Q: What surface does this nanobody cover on its target, a DUF86 domain-containing protein from Euryarchaeota?

Target: MSGVNRDQIFLRHILDEIEFLEEVFPINSSKELLSDPVIQRASVRSLEIIGEAVKNLSNNFKADNSQIEWKEIAGMRDKLIHRYFSVDLDIVYEVLMNRLPELKITVLNALNLFNDLL

Starting binder: QVQLVETGGGLVQPGGSLRLSCTASGYTPGPYMMNWVRQAPGKGLEWLSGITSGRGTTYYVDSVKGRFTISRDNAKNTLYLQMNSLQPDDTAVYFCARIDFPPDSFKPIIYWGQGTQVTVSS

Predicted starting complex, target first:
């Protein structure tokens, strides 16, 4: 694995899913968009994929990036789906608006992609 | 609407220190990052450091870690870059930049200041 960091593979998956969510649920969108079953299922699925990718990040990487609540993101599936098979829209909305921006910044930094944003 | 004004540039000898300031005005909702970017003569833009809105997490390119320190004063709406151990290859125009991360955009939105010249020379 020299030349390719295993964390980089999962970081790229996380970035791809964040960018998909940004296209599906635009900023300043009302929470009512999440009642659309297509948007809801896409959002929940992408958040689950992010959570699984986070589980595969090394402990060293997570320790170096402690500004992120890694356990909360990894356990996100259980929080998003209520035990009565309903999605908790308040939690989905909170994650999209308040958690993903910091995660994206952390991932962009780890992949050395900030200069590419310029 | 967003306006950024850099100050604090100038001429400094090798090994010297300089502090840049960036005063921000204007409003956009949502998360953003304040940044320092430089452009050496005849070269492209080089991102140096950033600090997030909210928690204020700091990030640095490896080449300036330990020499440069980003900070902010929210009461004054001002971003700082403390630059120590300056060398001639730090000579550049230094820009303050605000990067907004809107979820409905293929690219972040970047607001730029006019830049301030830093020259490191004997």
């Amino acid at each position: 694995m020299s030349g390719v960091n295993r964390d980089q593979i999962f970081l790229r998956h996380i970035l791809d899913e964040i960018e998909f969510l940004e296209e599906v649920f635009p900023i300043n969108s009302s929470k009512e968009l999440l009642s659309d079953p297509v948007i809801q299922r896409a959002s929940v699925r992408s958040l689950e994929i992010i959570g699984e990718a986070v589980k595969n990040l090394s402990n060293n990487f997570k320790a170096d990036n402690s500004q992120i609540e890694w356990k909360e993101i990894a356990g996100m599936r259980d929080k998003l789906i209520h035990r009565y098979f309903s999605v908790d829209l308040d939690i989905v909305y909170e994650v999209l608006m308040n958690r993903l921006p910091e995660l994206k910044i952390t991932v962009l930094n780890a992949l050395n992609l900030f200069n590419d944003l310029l | 609407q967003v306006q950024l004004v850099e100050t604090g540039g100038g001429l400094v000898q090798p090994g010297g220190s300089l502090r840049l300031s960036c005063t921000a005005s204007g409003y956009t909702p949502g998360p953003y990052m304040m940044n320092w970017v430089r452009q050496a003569p005849g070269k492209g833009l080089e991102w140096l450091s950033g600090i997030t809105s909210g928690r204020g997490t700091t990030y640095y390119v490896d080449s300036v870690k330990g020499r440069f320190t980003i900070s902010r004063d929210n009461a004054k709406n001002t971003l700082y870059l403390q630059m120590n151990s300056l060398q001639p290859d730090d000579t550049a125009v230094y820009f303050c930049a605000r990067i907004d991360f809107p979820p409905d955009s293929f690219k972040p939105i970047i607001y730029w200041g006019q830049g301030t010249q830093v020259t490191v020379s004997s």

A: A mostly helical stretch near the target's C-terminus, including I105, F114, L117 and L118, while the binder's CDR3 loop also reaches target E22 and E23. Numbering is sequential along each chain. All structures and binding outcomes here are computed, not measured. Each candidate is compared with its parent, the best design so far.

Q: Binder Y59 hydrogen-bonds to target Q67 and T106, and binder F106 touches target E23. Does Y59->N with F106->R make a weaker or stronger partner?

A: Far weaker, the prediction suggests. No reliable pose emerges, but asparagine may be too short to replace tyrosine.

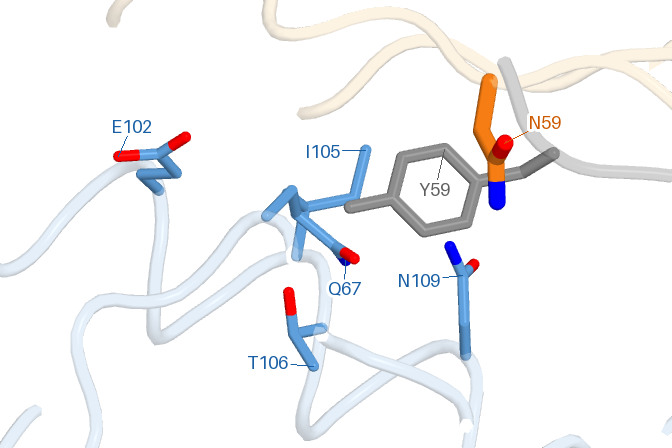
Y59->N near target Q67, I105 and T106, with the old side chain gray, the new orange and target residues blue. Throughout, dashed lines are the polar contacts of just the one model drawn; the description keeps to bonds found in a majority of the models.

Q: Binder M33 contacts target I105 and F114, F106 meets target E23, and P108 meets target L117. True or false: M33->W, F106->K and P108->M together favor binding.

A: False; predicted binding falls. Without a dependable structure, the cause stays open.

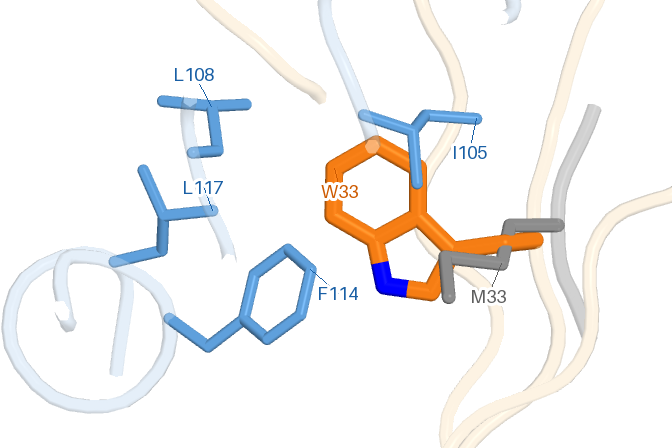
M33->W beside target I105 and F114.

Q: Binder F101 rests on target K104, I105 and L117, while P102 grazes target E22 and I27. Is binding preserved, improved or reduced after F101->M and P102->E?

A: Greatly reduced, as modelled, with no clear pose. Losing the aromatic ring or proline's stiffness could be responsible.

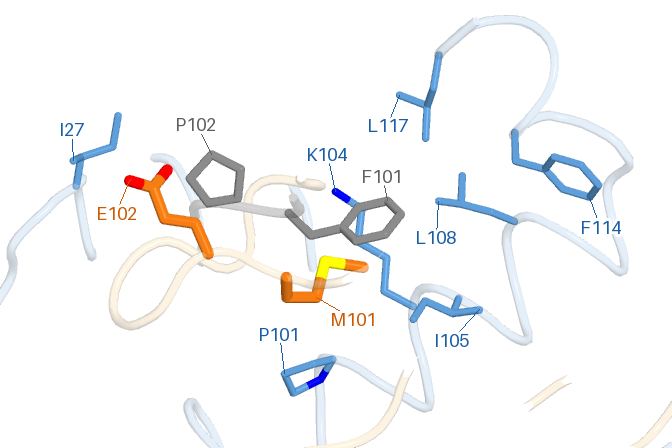
F101->M and P102->E near target I27, K104 and I105.

Q: Binder P103 touches target E22, P26 and I27. How does binding fare with P103->A, plus Y59->T and P108->F at the contacts with target Q67 and L117?

A: It is predicted to suffer heavily. The pose is uncertain, and no single change can be blamed.

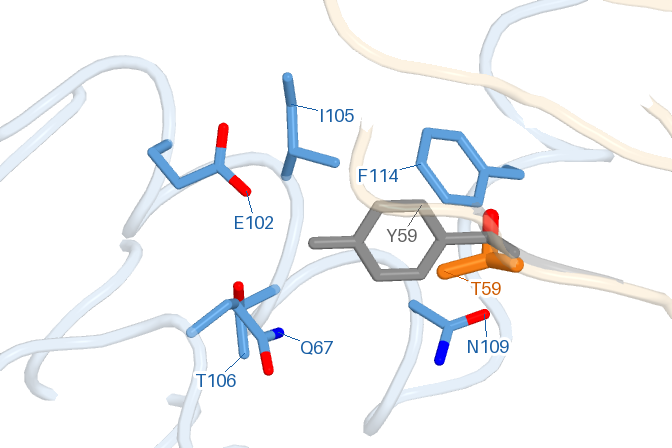
Y59->T, overlaid on the parent's pose, near target Q67 and T106.

Q: Binder R55 hydrogen-bonds to target Q67's backbone, and F101 lies against target I105. Is the R55->G, F101->Y candidate weaker or stronger?

A: Much weaker in the prediction, with no settled pose. A lost hydrogen bond or a hydroxyl in greasy surroundings might explain it.

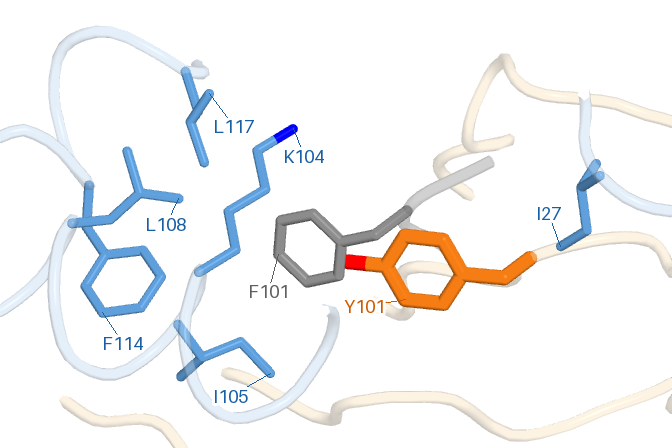
F101->Y, overlaid on the parent's pose, near target K104, I105 and L117.

Q: Binder D104 shares a backbone hydrogen bond with target E22, and F106 touches target E23. True or false: D104->G with F106->L favors binding.

A: True, by prediction, and this becomes the parent. The pose shifts: binder G104 and L106 form backbone hydrogen bonds with target S29 and F25 respectively, and the leucine nestles among target L21, E22, F25, L96 and M97. Glycine's flexibility may let it reach this largely hydrophobic patch.

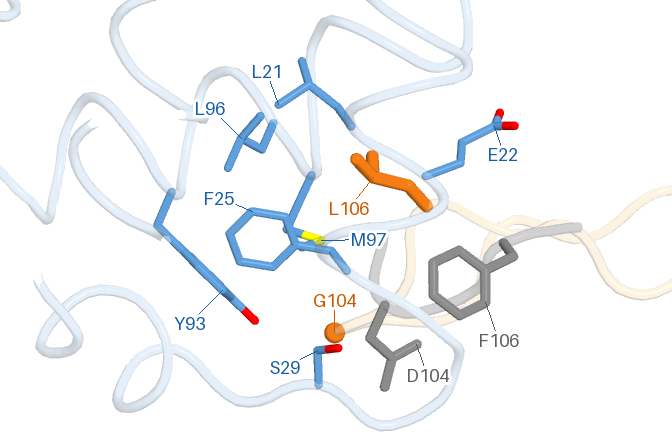
F106->L and D104->G near target F25, S29 and L96, with the old binder overlaid on the new pose.

Q: Binder S105 now hydrogen-bonds to target I27's backbone, and M33 still touches target I105 and F114. Do M33->L and S105->I preserve, improve or reduce binding?

A: Predicted binding is preserved, so the parent stays. In a shifted pose, binder L33 keeps only target F114 and binder I105 has no steady partner. New contacts from binder F101 to target K104 and L108 may compensate.

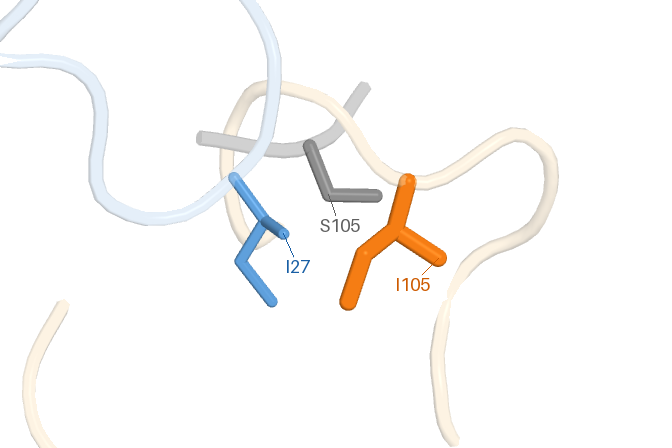
S105->I near target I27, with the old binder overlaid on the new pose.

Q: Binder Y59, G104 and S105 hydrogen-bond to target Q67, S29 and I27 respectively. Do Y59->D, G104->L and S105->T favor or disfavor binding?

A: They strongly disfavor modelled binding, leaving no trustworthy pose. Trading a ring for a charge, or restricting the loop, may be costly.

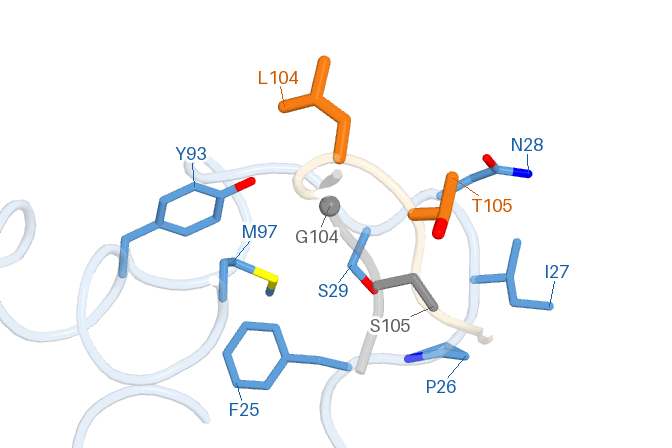
G104->L and S105->T, overlaid on the parent's pose, near target I27 and S29.

Q: Binder T57 and Y59 both contact target Q67. Do T57->I and Y59->F give a weaker or stronger partner?

A: Weaker, the model indicates. Binder I57 still touches target Q67, and F59 sits against target I105, N109 and F114. Losing the hydroxyl's bonds to target Q67 and T106 is a plausible cause, though binder L106 also loses its backbone bond.

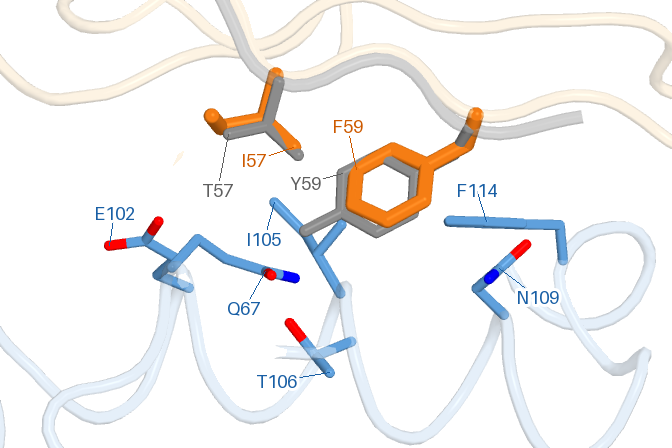
Y59->F and T57->I near target Q67, T106 and N109.

Q: Binder T57 leans on target Q67, and S105 on target I27. True or false: T57->R with S105->P favors binding.

A: False; expected binding is about the same, and neither is kept. Binder R57 hydrogen-bonds to target D64 and Q67, and P105 meets target L21, F25 and L96. Binder R55 and G104 lose hydrogen bonds, perhaps cancelling the gain.

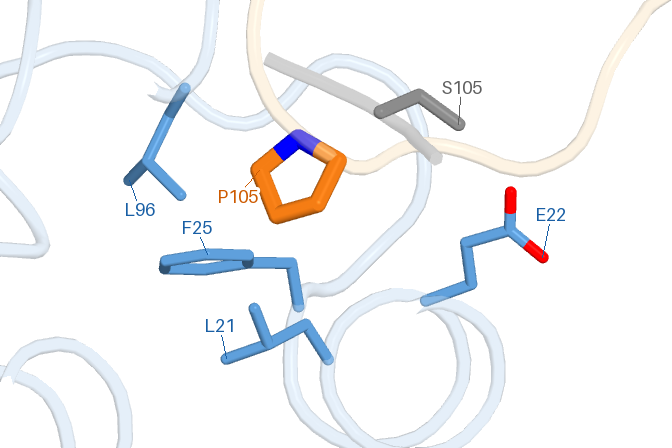
S105->P near target L21, F25 and L96, with the old binder overlaid on the new pose.

Q: Binder I99 rests on target L117, which binder P108 now only brushes. Is binding preserved, improved or reduced following I99->Q and P108->D?

A: Sharply reduced, as computed. No pose is reliable, but polar and charged groups probably suit that leucine poorly.

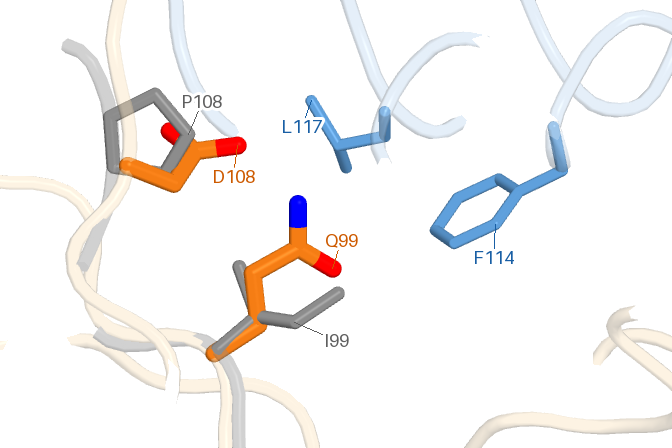
I99->Q and P108->D, overlaid on the parent's pose, near target F114 and L117.

Q: Binder N35 has no steady contact, while F101 touches target P101 and I105. Do N35->T and F101->I help or hurt binding?

A: They hurt predicted binding badly, and the pose is unresolved. Isoleucine may not replace a flat ring, although N35 could matter indirectly.

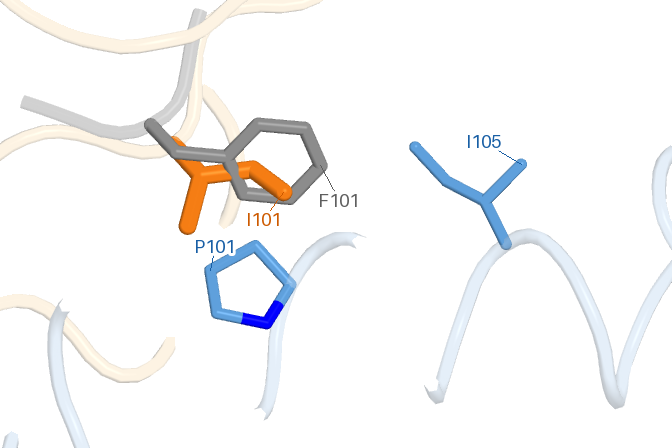
F101->I, overlaid on the parent's pose, near target P101 and I105.

Q: Binder I99 touches target L117, P103 now lacks a steady partner, and L106 occupies the patch around target F25. Is the I99->F, P103->G, L106->V candidate weaker or stronger?

A: Stronger, according to the prediction, and it becomes the parent. The pose shifts, with binder F99 spanning target L117 and L118, G103 skimming target E22 and I27, and V106 moving to target E19. The ring may cover the two leucines better, though its effect isn't isolated.

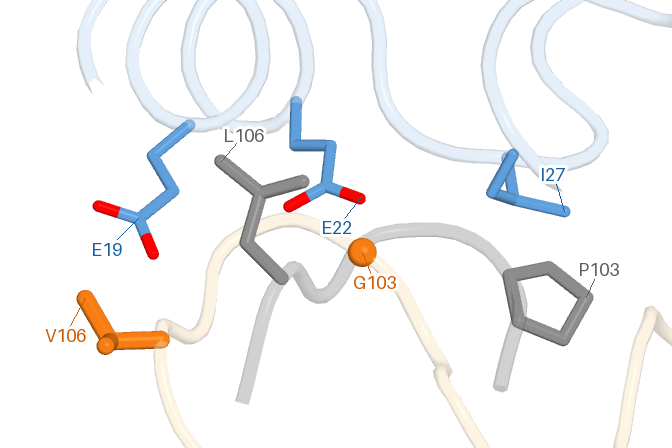
L106->V and P103->G near target E19, E22 and I27, with the old binder overlaid on the new pose.

Q: Binder P31 contacts target I27 and P101, and V106 contacts target E19. True or false: P31->F with V106->L favors binding.

A: True, as modelled, and both carry forward. Binder F31 covers target P101, E102 and I105, and R55 regains its bond to target Q67's backbone. Binder L106 only grazes target K104, so the ring seems the likelier contributor, without proof.

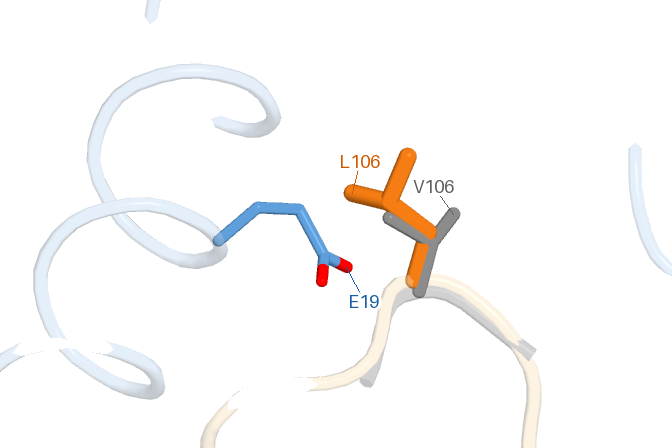
V106->L near target E19.

Q: Binder G104 and S105 now lack steady contacts. Do G104->K and S105->R preserve, improve or reduce binding?

A: They preserve it in the prediction, and the parent stays. Binder K104 finds no lasting partner and R105 merely brushes target E19, E22 and E23, probably too loosely for the opposite charges to help.

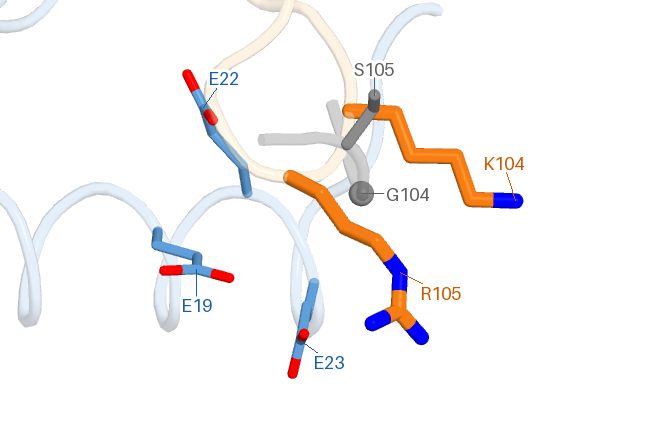
S105->R and G104->K near target E19, E22 and E23.

Q: Binder M33 sits against target I105 and F114, while G104 remains unengaged. Do M33->W and G104->D favor or disfavor binding?

A: They are predicted to disfavor it greatly. Binder W33 keeps both partners and D104 has no steady one, but F31 loses its contacts with target P101, E102 and I105. The bulky tryptophan may displace it.

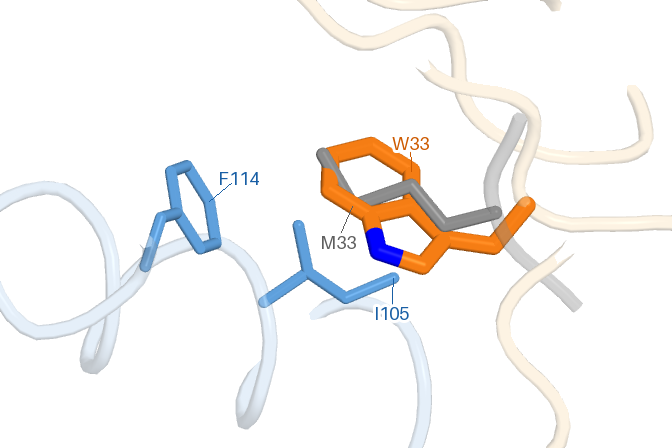
M33->W against target I105 and F114.

Q: Which design ranks best overall?

A: The one carrying P31->F, I99->F, P103->G, D104->G and F106->L. Its predicted binding is far better than the start's, with moderate confidence in the interface.

Sequence: QVQLVETGGGLVQPGGSLRLSCTASGYTPGFYMMNWVRQAPGKGLEWLSGITSGRGTTYYVDSVKGRFTISRDNAKNTLYLQMNSLQPDDTAVYFCARFDFPGGSLKPIIYWGQGTQVTVSS

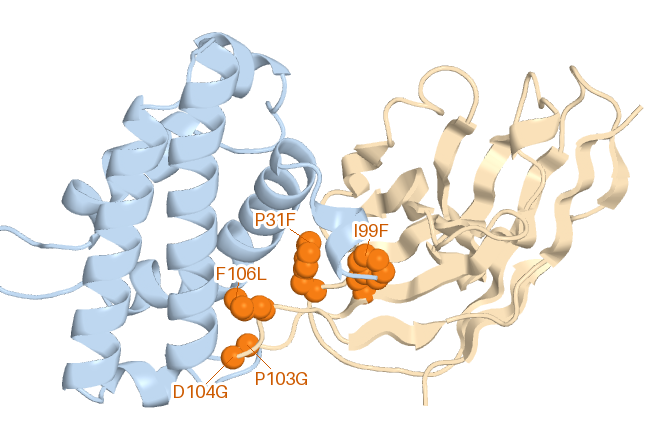
The final complex, target pale blue and binder pale orange, with side chains that differ from the start as orange spheres.

Q: What does this target want from a binder?

A: The predictions favor hydrophobic cover of its C-terminal stretch. That means aromatic binder F31 and F101 around target I105, flexible M33 against target I105 and F114, and aromatic F99 over target L117 and L118. Binder framework residues V37, L45 and W112 surround target L118, and W47 meets target F114. Binder Y59 and R55 add hydrogen bonds to target Q67, while binder positions 104 and 105 tolerate some variety.

They argue against replacing binder Y59 or F101, against tryptophan at binder position 33, and against polar groups beside target L117. Because the changes always come in groups, each preference remains an inference.